# Designing a nanobody against an Actinomycetes nucleotidyl transferase domain protein

The target is a polymerase nucleotidyl transferase domain-containing protein from Actinomycetes.

Target sequence: MERDTRTPSDEMLERVLRAADYRPSLPLADFASQISALAAKRGIERVRVFGSIVRGEDHFDSDIDLLVSPRPHVDLLDLALFAEEVRVMTGFPVDVVADTSDAPRVIDAAREAVGL

Starting nanobody (VHH) sequence, numbered sequentially rather than by an antibody scheme: QVQLVESGGGLVQAGGSLRLSCAASGFISSLEFMAWYRQAPGKQRELVAAIFRSGYTVYADFVKGRFTISRGNAKNTVYLQMNSLSVEDTAVYYCATRDRDGPPSEFNYWGQGTQVTVSS

Modelled complex:
Amino acid sequence: MERDTRTPSDEMLERVLRAADYRPSLPLADFASQISALAAKRGIERVRVFGSIVRGEDHFDSDIDLLVSPRPHVDLLDLALFAEEVRVMTGFPVDVVADTSDAPRVIDAAREAVGL
Amino acid sequence: QVQLVESGGGLVQAGGSLRLSCAASGFISSLEFMAWYRQAPGKQRELVAAIFRSGYTVYADFVKGRFTISRGNAKNTVYLQMNSLSVEDTAVYYCATRDRDGPPSEFNYWGQGTQVTVSS
């Protein structure tokens, strides 16, 4: 037996999850406290959500958009590690943005962001 | 146990290119990423680039598209292609990593570093 023919194929599983409206807001809610604990370990003081999840528009193909408040000395790799840990935990792509920039994207994110 | 060995540093004229290599050995199957850091005299060590097992890559802002991190065919070697080098890129370049299982913030494994010197 092939390793990939026993269980529903990845395509079949995707069809089931899509039809069931599985979307990032669901595992994000399930893992909220664990995500906060991961953030603390990476020196991130605060995790907020923005984008489609906050607007109630997330879908199976949506990303998790997080706005974070890093402590001093937290670098880009720490943020990338956090994003990857959240991706592995939730199964959805994760975009992590630090609130320490005055870039327009960050300002726009901060206007709608909601605490995890 | 993981050992990291950098190579490929040297002296290069401004505007030139170098390709750094980092070879990992030991229990590398548990590594989530491999990263390049650099440290100039009198400065703190800073991230240059990282590549994750998934293929995802991260670059520091000062790279500005000049450097490319990649993984070799054997997955135990990581390269940093450095183009359009300037004097400000002069530093010791280190590769670094940590175990997937290890929580926090500190890297477990560092190479000994390779010197990059860019002359004007």

All structures and outcomes here are computed predictions, untested by experiment.

## Round 1: Y59D and P103D

Aspartate replaces both the binder's Y59 in CDR2 and its P103 in CDR3. The starting design has no reliable placement on the target, so neither has known contacts.

The prediction for this pair is impaired binding, and the starting design remains the incumbent, the best so far. The variant cannot be placed reliably either, so contacts offer no explanation.

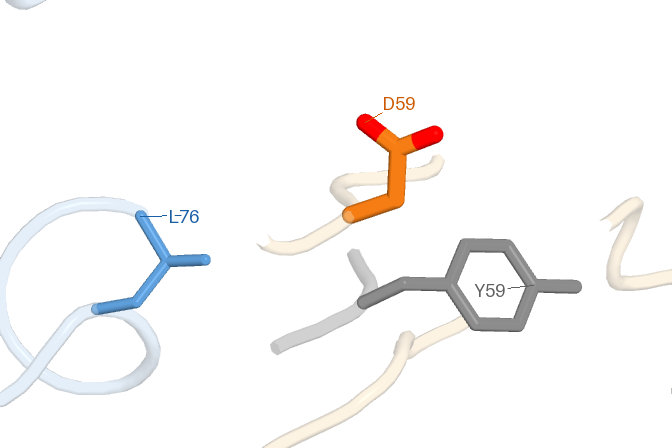
Binder change Y59D with target L76, showing the old side chain in gray, the new one in orange and the target residue in blue. Here and below, any dashes link polar atoms that lie close in one sampled model; the text follows the consensus of the predictions, so the two can differ.

## Round 2: F52Y and P103V

The binder's F52 in CDR2 gains a hydroxyl by becoming tyrosine, and its P103 becomes valine. What the old residues touch is unknown.

The predicted binding verdict is worsened, and both changes are dropped. With the pose still uncertain, the loss cannot be traced to a contact or to either change.

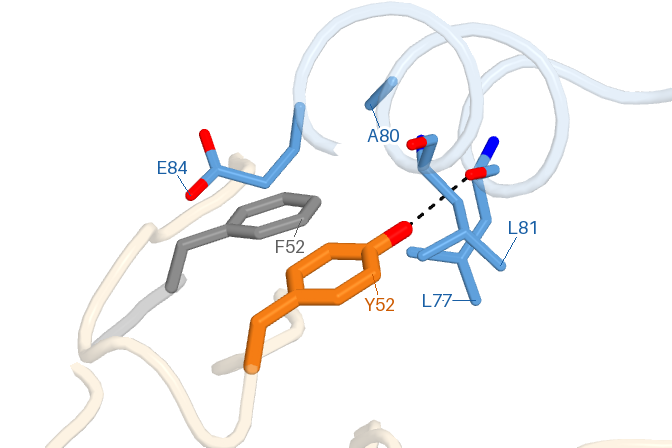
Binder change F52Y with target L77, A80, L81 and E84.

## Round 3: Y56F

This change removes the hydroxyl from the binder's Y56, a CDR2 residue with no established partner.

When Y56F is introduced, the modelled complex is about as tight as before, and the incumbent stays. A tie between designs that both lack a dependable pose says little about the hydroxyl.

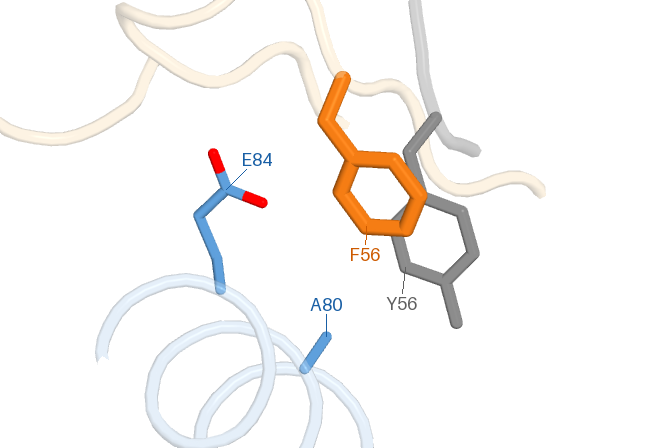
Binder change Y56F with target A80 and E84.

## Round 4: F52L and S105D

The binder's F52 becomes the smaller leucine, and its S105 in CDR3 becomes aspartate. Neither old residue has contacts that can be trusted.

This variant is predicted to be a greatly improved binder and becomes the incumbent. A defined pose emerges, with binder L52 resting against A80, L81 and E84 on a target helix, while binder D105 makes no lasting contact. Leucine may fit where an aromatic ring is too bulky, although this round does not separate the two changes.

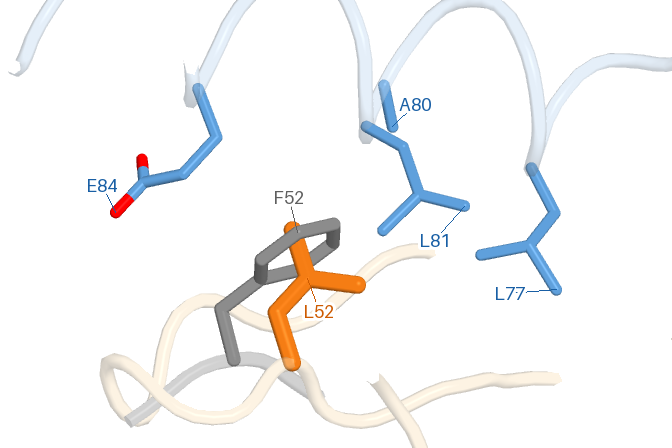
Binder change F52L with target L77, A80, L81 and E84.

## Round 5: R53F and S54T

Two neighbours in the binder's CDR2 change together. R53 has no consistent partner, while S54 hydrogen bonds to target E84.

In the prediction, the pair stabilizes the complex, and both changes are carried forward. Binder F53 lies against target L81 and E85, and binder T54 keeps the hydrogen bond while also packing against E84. Elsewhere, binder Y37 gains contact with target L77, and binder Y56 with target E84. Both new side chains plausibly bury more nonpolar surface, but their separate shares are unknown.

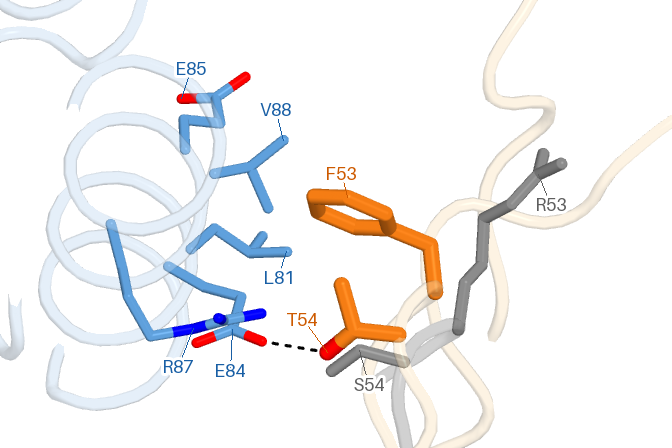
Binder changes S54T and R53F with target L81, E84, E85, R87 and V88.

## Round 6: Y56D and Y59F

The binder's Y56, which leans on target E84, becomes aspartate. Its Y59, which only grazes target L76, becomes phenylalanine.

The computed result is impaired binding, so the incumbent stands. Binder F59 still just brushes L76. Binder D56 still touches E84 but now sets one negative charge beside another, and binder Y37 loses its packing with target L77. Repulsion is the likeliest cause, though Y59F may contribute.

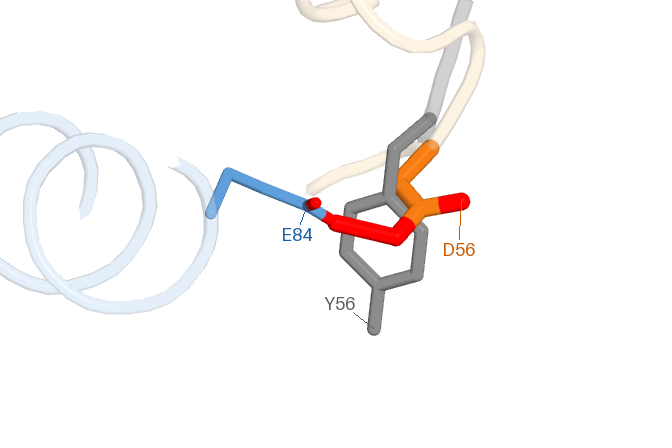
Binder change Y56D with target E84.

## Round 7: A35M

The binder's A35 in CDR1, in light contact with target L77, becomes the much longer methionine.

The verdict on predicted binding is sharply worsened, and alanine is retained. The binder no longer settles into a reliable pose. Probably there is no room for methionine here: a light contact need not mean there is a cavity to fill.

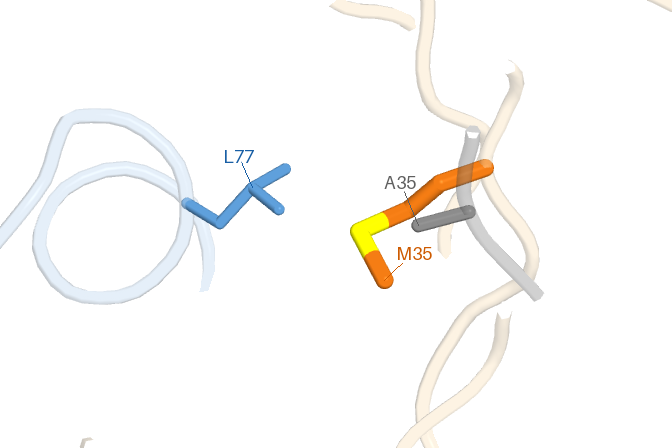
Binder change A35M with target L77.

## Round 8: F53K

Lysine replaces the binder's F53, whose ring covers target L81 and E85.

With F53K introduced, the complex is predicted to be weaker, and the incumbent is kept. Binder K53 finds no stable partner despite the nearby target glutamates, and binder E32 loses its packing with target L81. Arginine also made no lasting contact here, which suggests that this position rewards nonpolar packing more than positive charge.

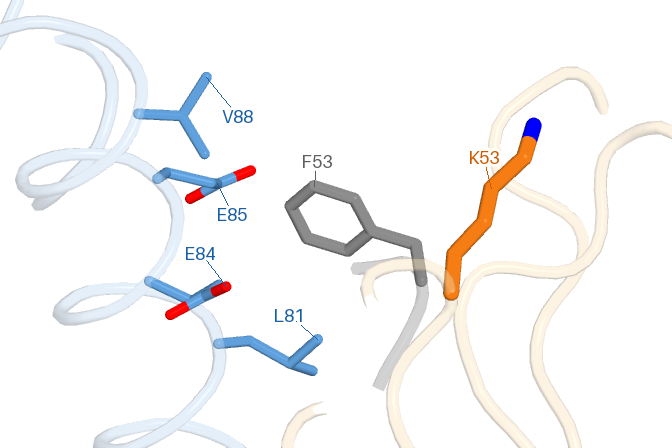
Binder change F53K with target L81, E84, E85 and V88.

## Round 9: E32D and L52F

The binder's E32 in CDR1 forms a salt bridge with target R42, touches L81 and sits near the like-charged E85. It shortens to aspartate, while binder L52, seated on target A80, L81 and E84, reverts to phenylalanine.

This variant is modelled as a severely impaired binder and is set aside. Its placement becomes uncertain, as in the starting design, which also has F52. That casts suspicion on the ring, but this round alone cannot clear E32D.

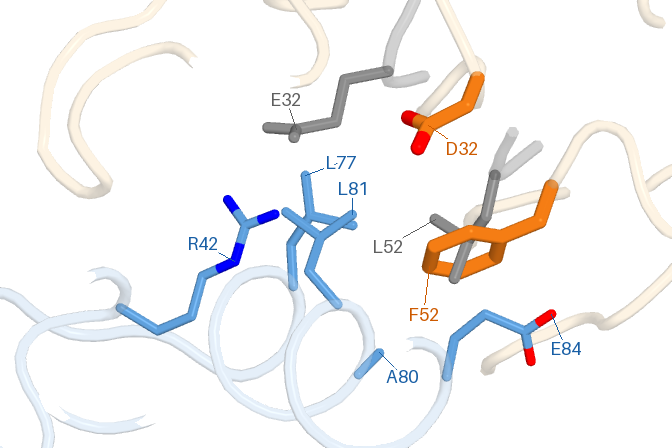
Binder changes L52F and E32D with target R42, L77, A80, L81 and E84.

## Round 10: L52F and Y56F

Phenylalanine replaces both binder L52, which contacts target A80, L81 and E84, and binder Y56, which contacts E84.

The expected outcome is a strongly destabilized complex, and the incumbent holds. Again no dependable pose remains. L52F is common to this round and the previous one, strengthening the inference that a ring fits poorly against this part of the helix.

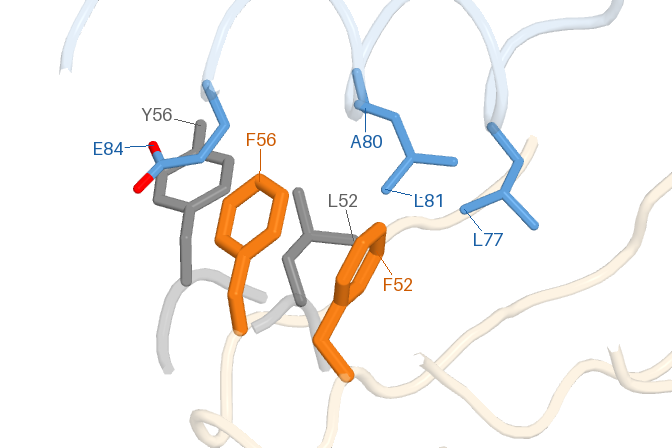
Binder changes L52F and Y56F with target L77, A80, L81 and E84.

## Round 11: Y56W

The binder's Y56, lying against target E84, grows into tryptophan.

The prediction for Y56W is essentially unaltered binding, so tyrosine stays. Binder W56 rests on the same glutamate and gains no new partner. The larger ring apparently finds nothing more to bury.

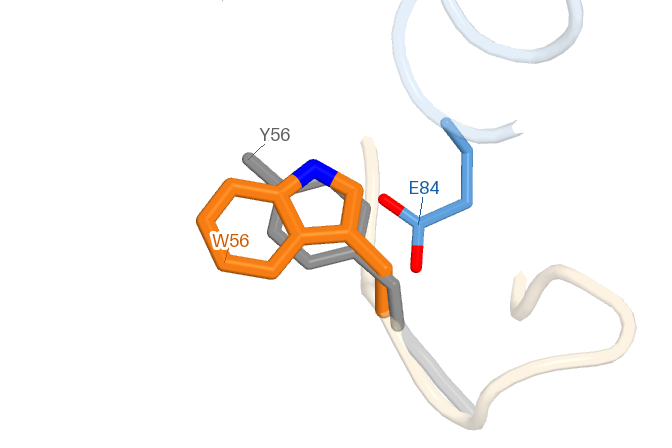
Binder change Y56W with target E84.

## Round 12: T54V

The binder's T54 both hydrogen bonds to target E84 and packs against it. Valine keeps nearly the same shape but has a methyl in place of the hydroxyl.

The computed binding verdict is much worse, and threonine is kept. Binder V54 scarcely reaches E84, binder F53 loses target L81, and binder Y56 loses E84. Because size hardly changes, the missing hydrogen bond is the probable cause. That bond, which serine also makes, seems to hold the surrounding loop against the helix.

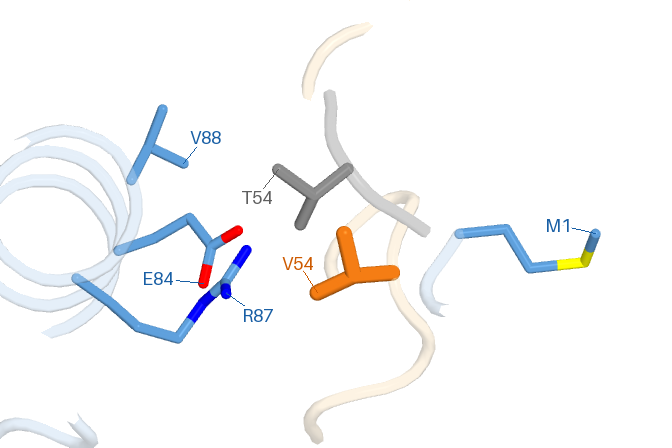
Binder change T54V with target M1, E84, R87 and V88.

## Round 13: E32D

The binder's E32 now becomes aspartate on its own. The glutamate pairs with target R42, touches L81 and lies close to the negative E85.

When E32D is introduced, the predicted complex is tighter, and this variant becomes the incumbent. Binder D32 keeps the salt bridge and the packing but no longer crowds target E85, which gains a salt bridge with binder R100. The shorter acid likely preserves the attraction while easing the repulsion. This also points to L52F as the damaging change in round 9.

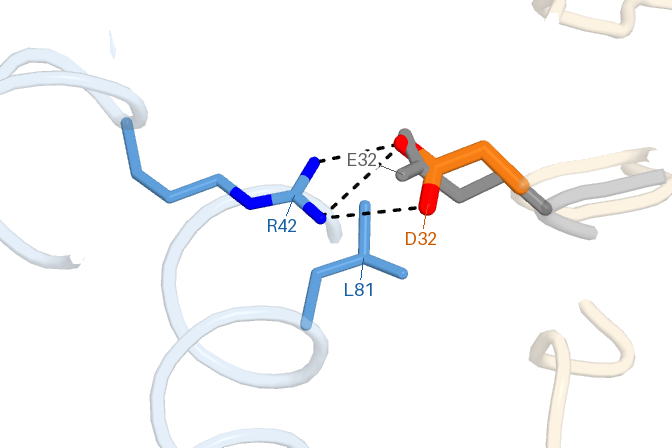
Binder change E32D with target R42 and L81.

## Round 14: F33M and R100Q

The binder's F33 in CDR1, which sits on target L77 and L81, becomes methionine. Its R100 in CDR3, paired with target E85 but near the positive R42, becomes glutamine.

The variant is predicted to be a far poorer binder and is discarded. Binder M33 touches both leucines, but Q100 loses the salt bridge and only skims target K41 and R42. Binder Y37 loses a hydrogen bond to target D75, and binder L47 and L52 lose target L76 and L81, respectively. New contacts, from binder A50 and V58 to target L77 and from binder P104 to target R42, do not compensate. The interface appears to shift, and either change could be responsible.

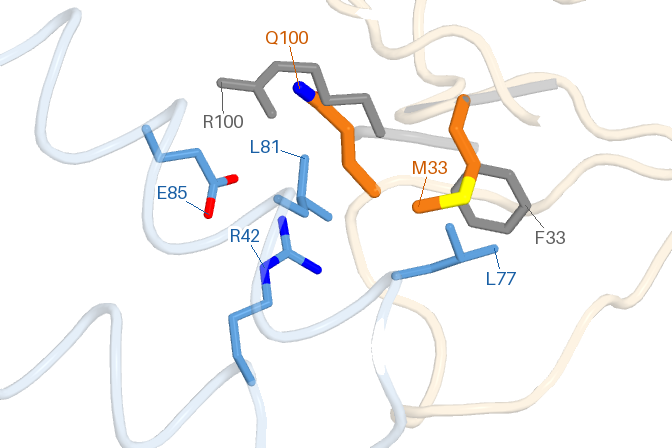
Binder changes F33M and R100Q with target R42, L77, L81 and E85.

## Round 15: F53N and Y56L

The binder's F53, now spanning target L81, E84 and E85, becomes asparagine. Its Y56, against target E84, becomes leucine.

As modelled, the pair destabilizes the complex, and neither change is adopted. Binder L56 still meets E84, but N53 has no persistent contact. Binder L52 loses target A80 and binder R100 loses its bridge to E85, although binder A50 gains target L77. Loss of the F53 ring is the likelier cause, in line with round 8, but Y56L is not ruled out.

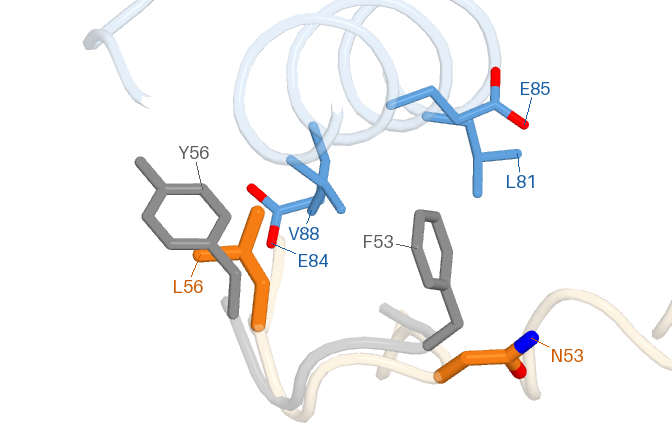
Binder changes F53N and Y56L with target L81, E84, E85 and V88.

## Round 16: Y56G and R98H

Glycine replaces binder Y56, removing the side chain that touches target E84. Histidine replaces binder R98, a CDR3 residue that forms a salt bridge with target D78 while lying near the like-charged R42.

The computed result is roughly unaltered binding, and the incumbent remains. Neither new residue holds a contact with the target. Perhaps Y56 adds little and the attraction and repulsion at R98 nearly cancel, though the two changes could also offset each other.

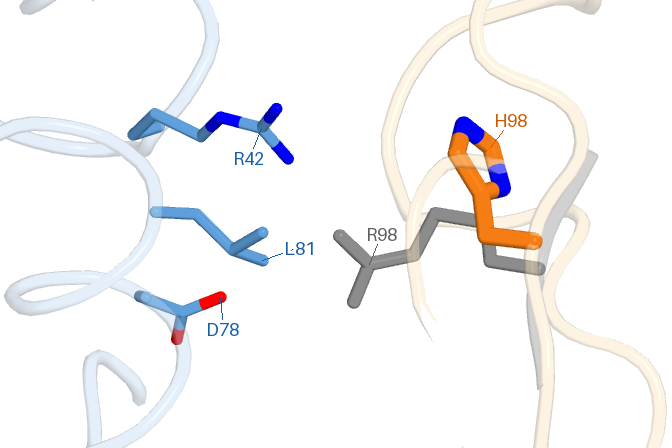
Binder change R98H with target R42, D78 and L81.

## What the predictions favor

The best design is the incumbent from round 13, carrying E32D, F52L, R53F, S54T and S105D. It has a confidently modelled interface and is predicted to bind far better than the start.

Final sequence: QVQLVESGGGLVQAGGSLRLSCAASGFISSLDFMAWYRQAPGKQRELVAAILFTGYTVYADFVKGRFTISRGNAKNTVYLQMNSLSVEDTAVYYCATRDRDGPPDEFNYWGQGTQVTVSS

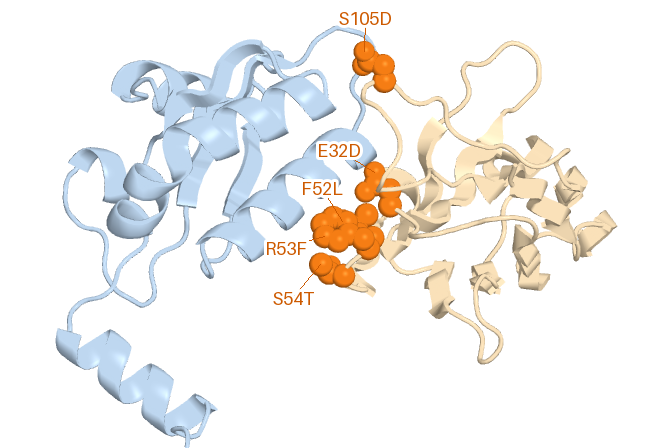
The whole final complex, with the target in pale blue, the binder in pale orange and the side chains that differ from the start as orange spheres.

The target offers a nonpolar helical patch, L76, L77, A80 and L81, bordered by charged residues. The predictions favor covering it with hydrophobic binder side chains: F33, L52, F53 and V58, together with framework L47 and Y37, the latter also hydrogen bonding to target D75. Size appears to matter, with leucine preferred over phenylalanine at binder position 52 and alanine over methionine at 35.

At the border, they favor a hydroxyl at binder position 54 for target E84 and a short acid at 32 for target R42. Binder R100 pairs with target E85, though its value is not separated from that of F33. Binder positions 56 and 98 look more tolerant, and D105 has no evident interface role.

On the binder, the predictions argue against extra bulk at 35 or 52, a polar or charged replacement for F53, losing the hydroxyl at 54, replacing F33 and R100 together, and probably placing an acid close to target E84 or E85.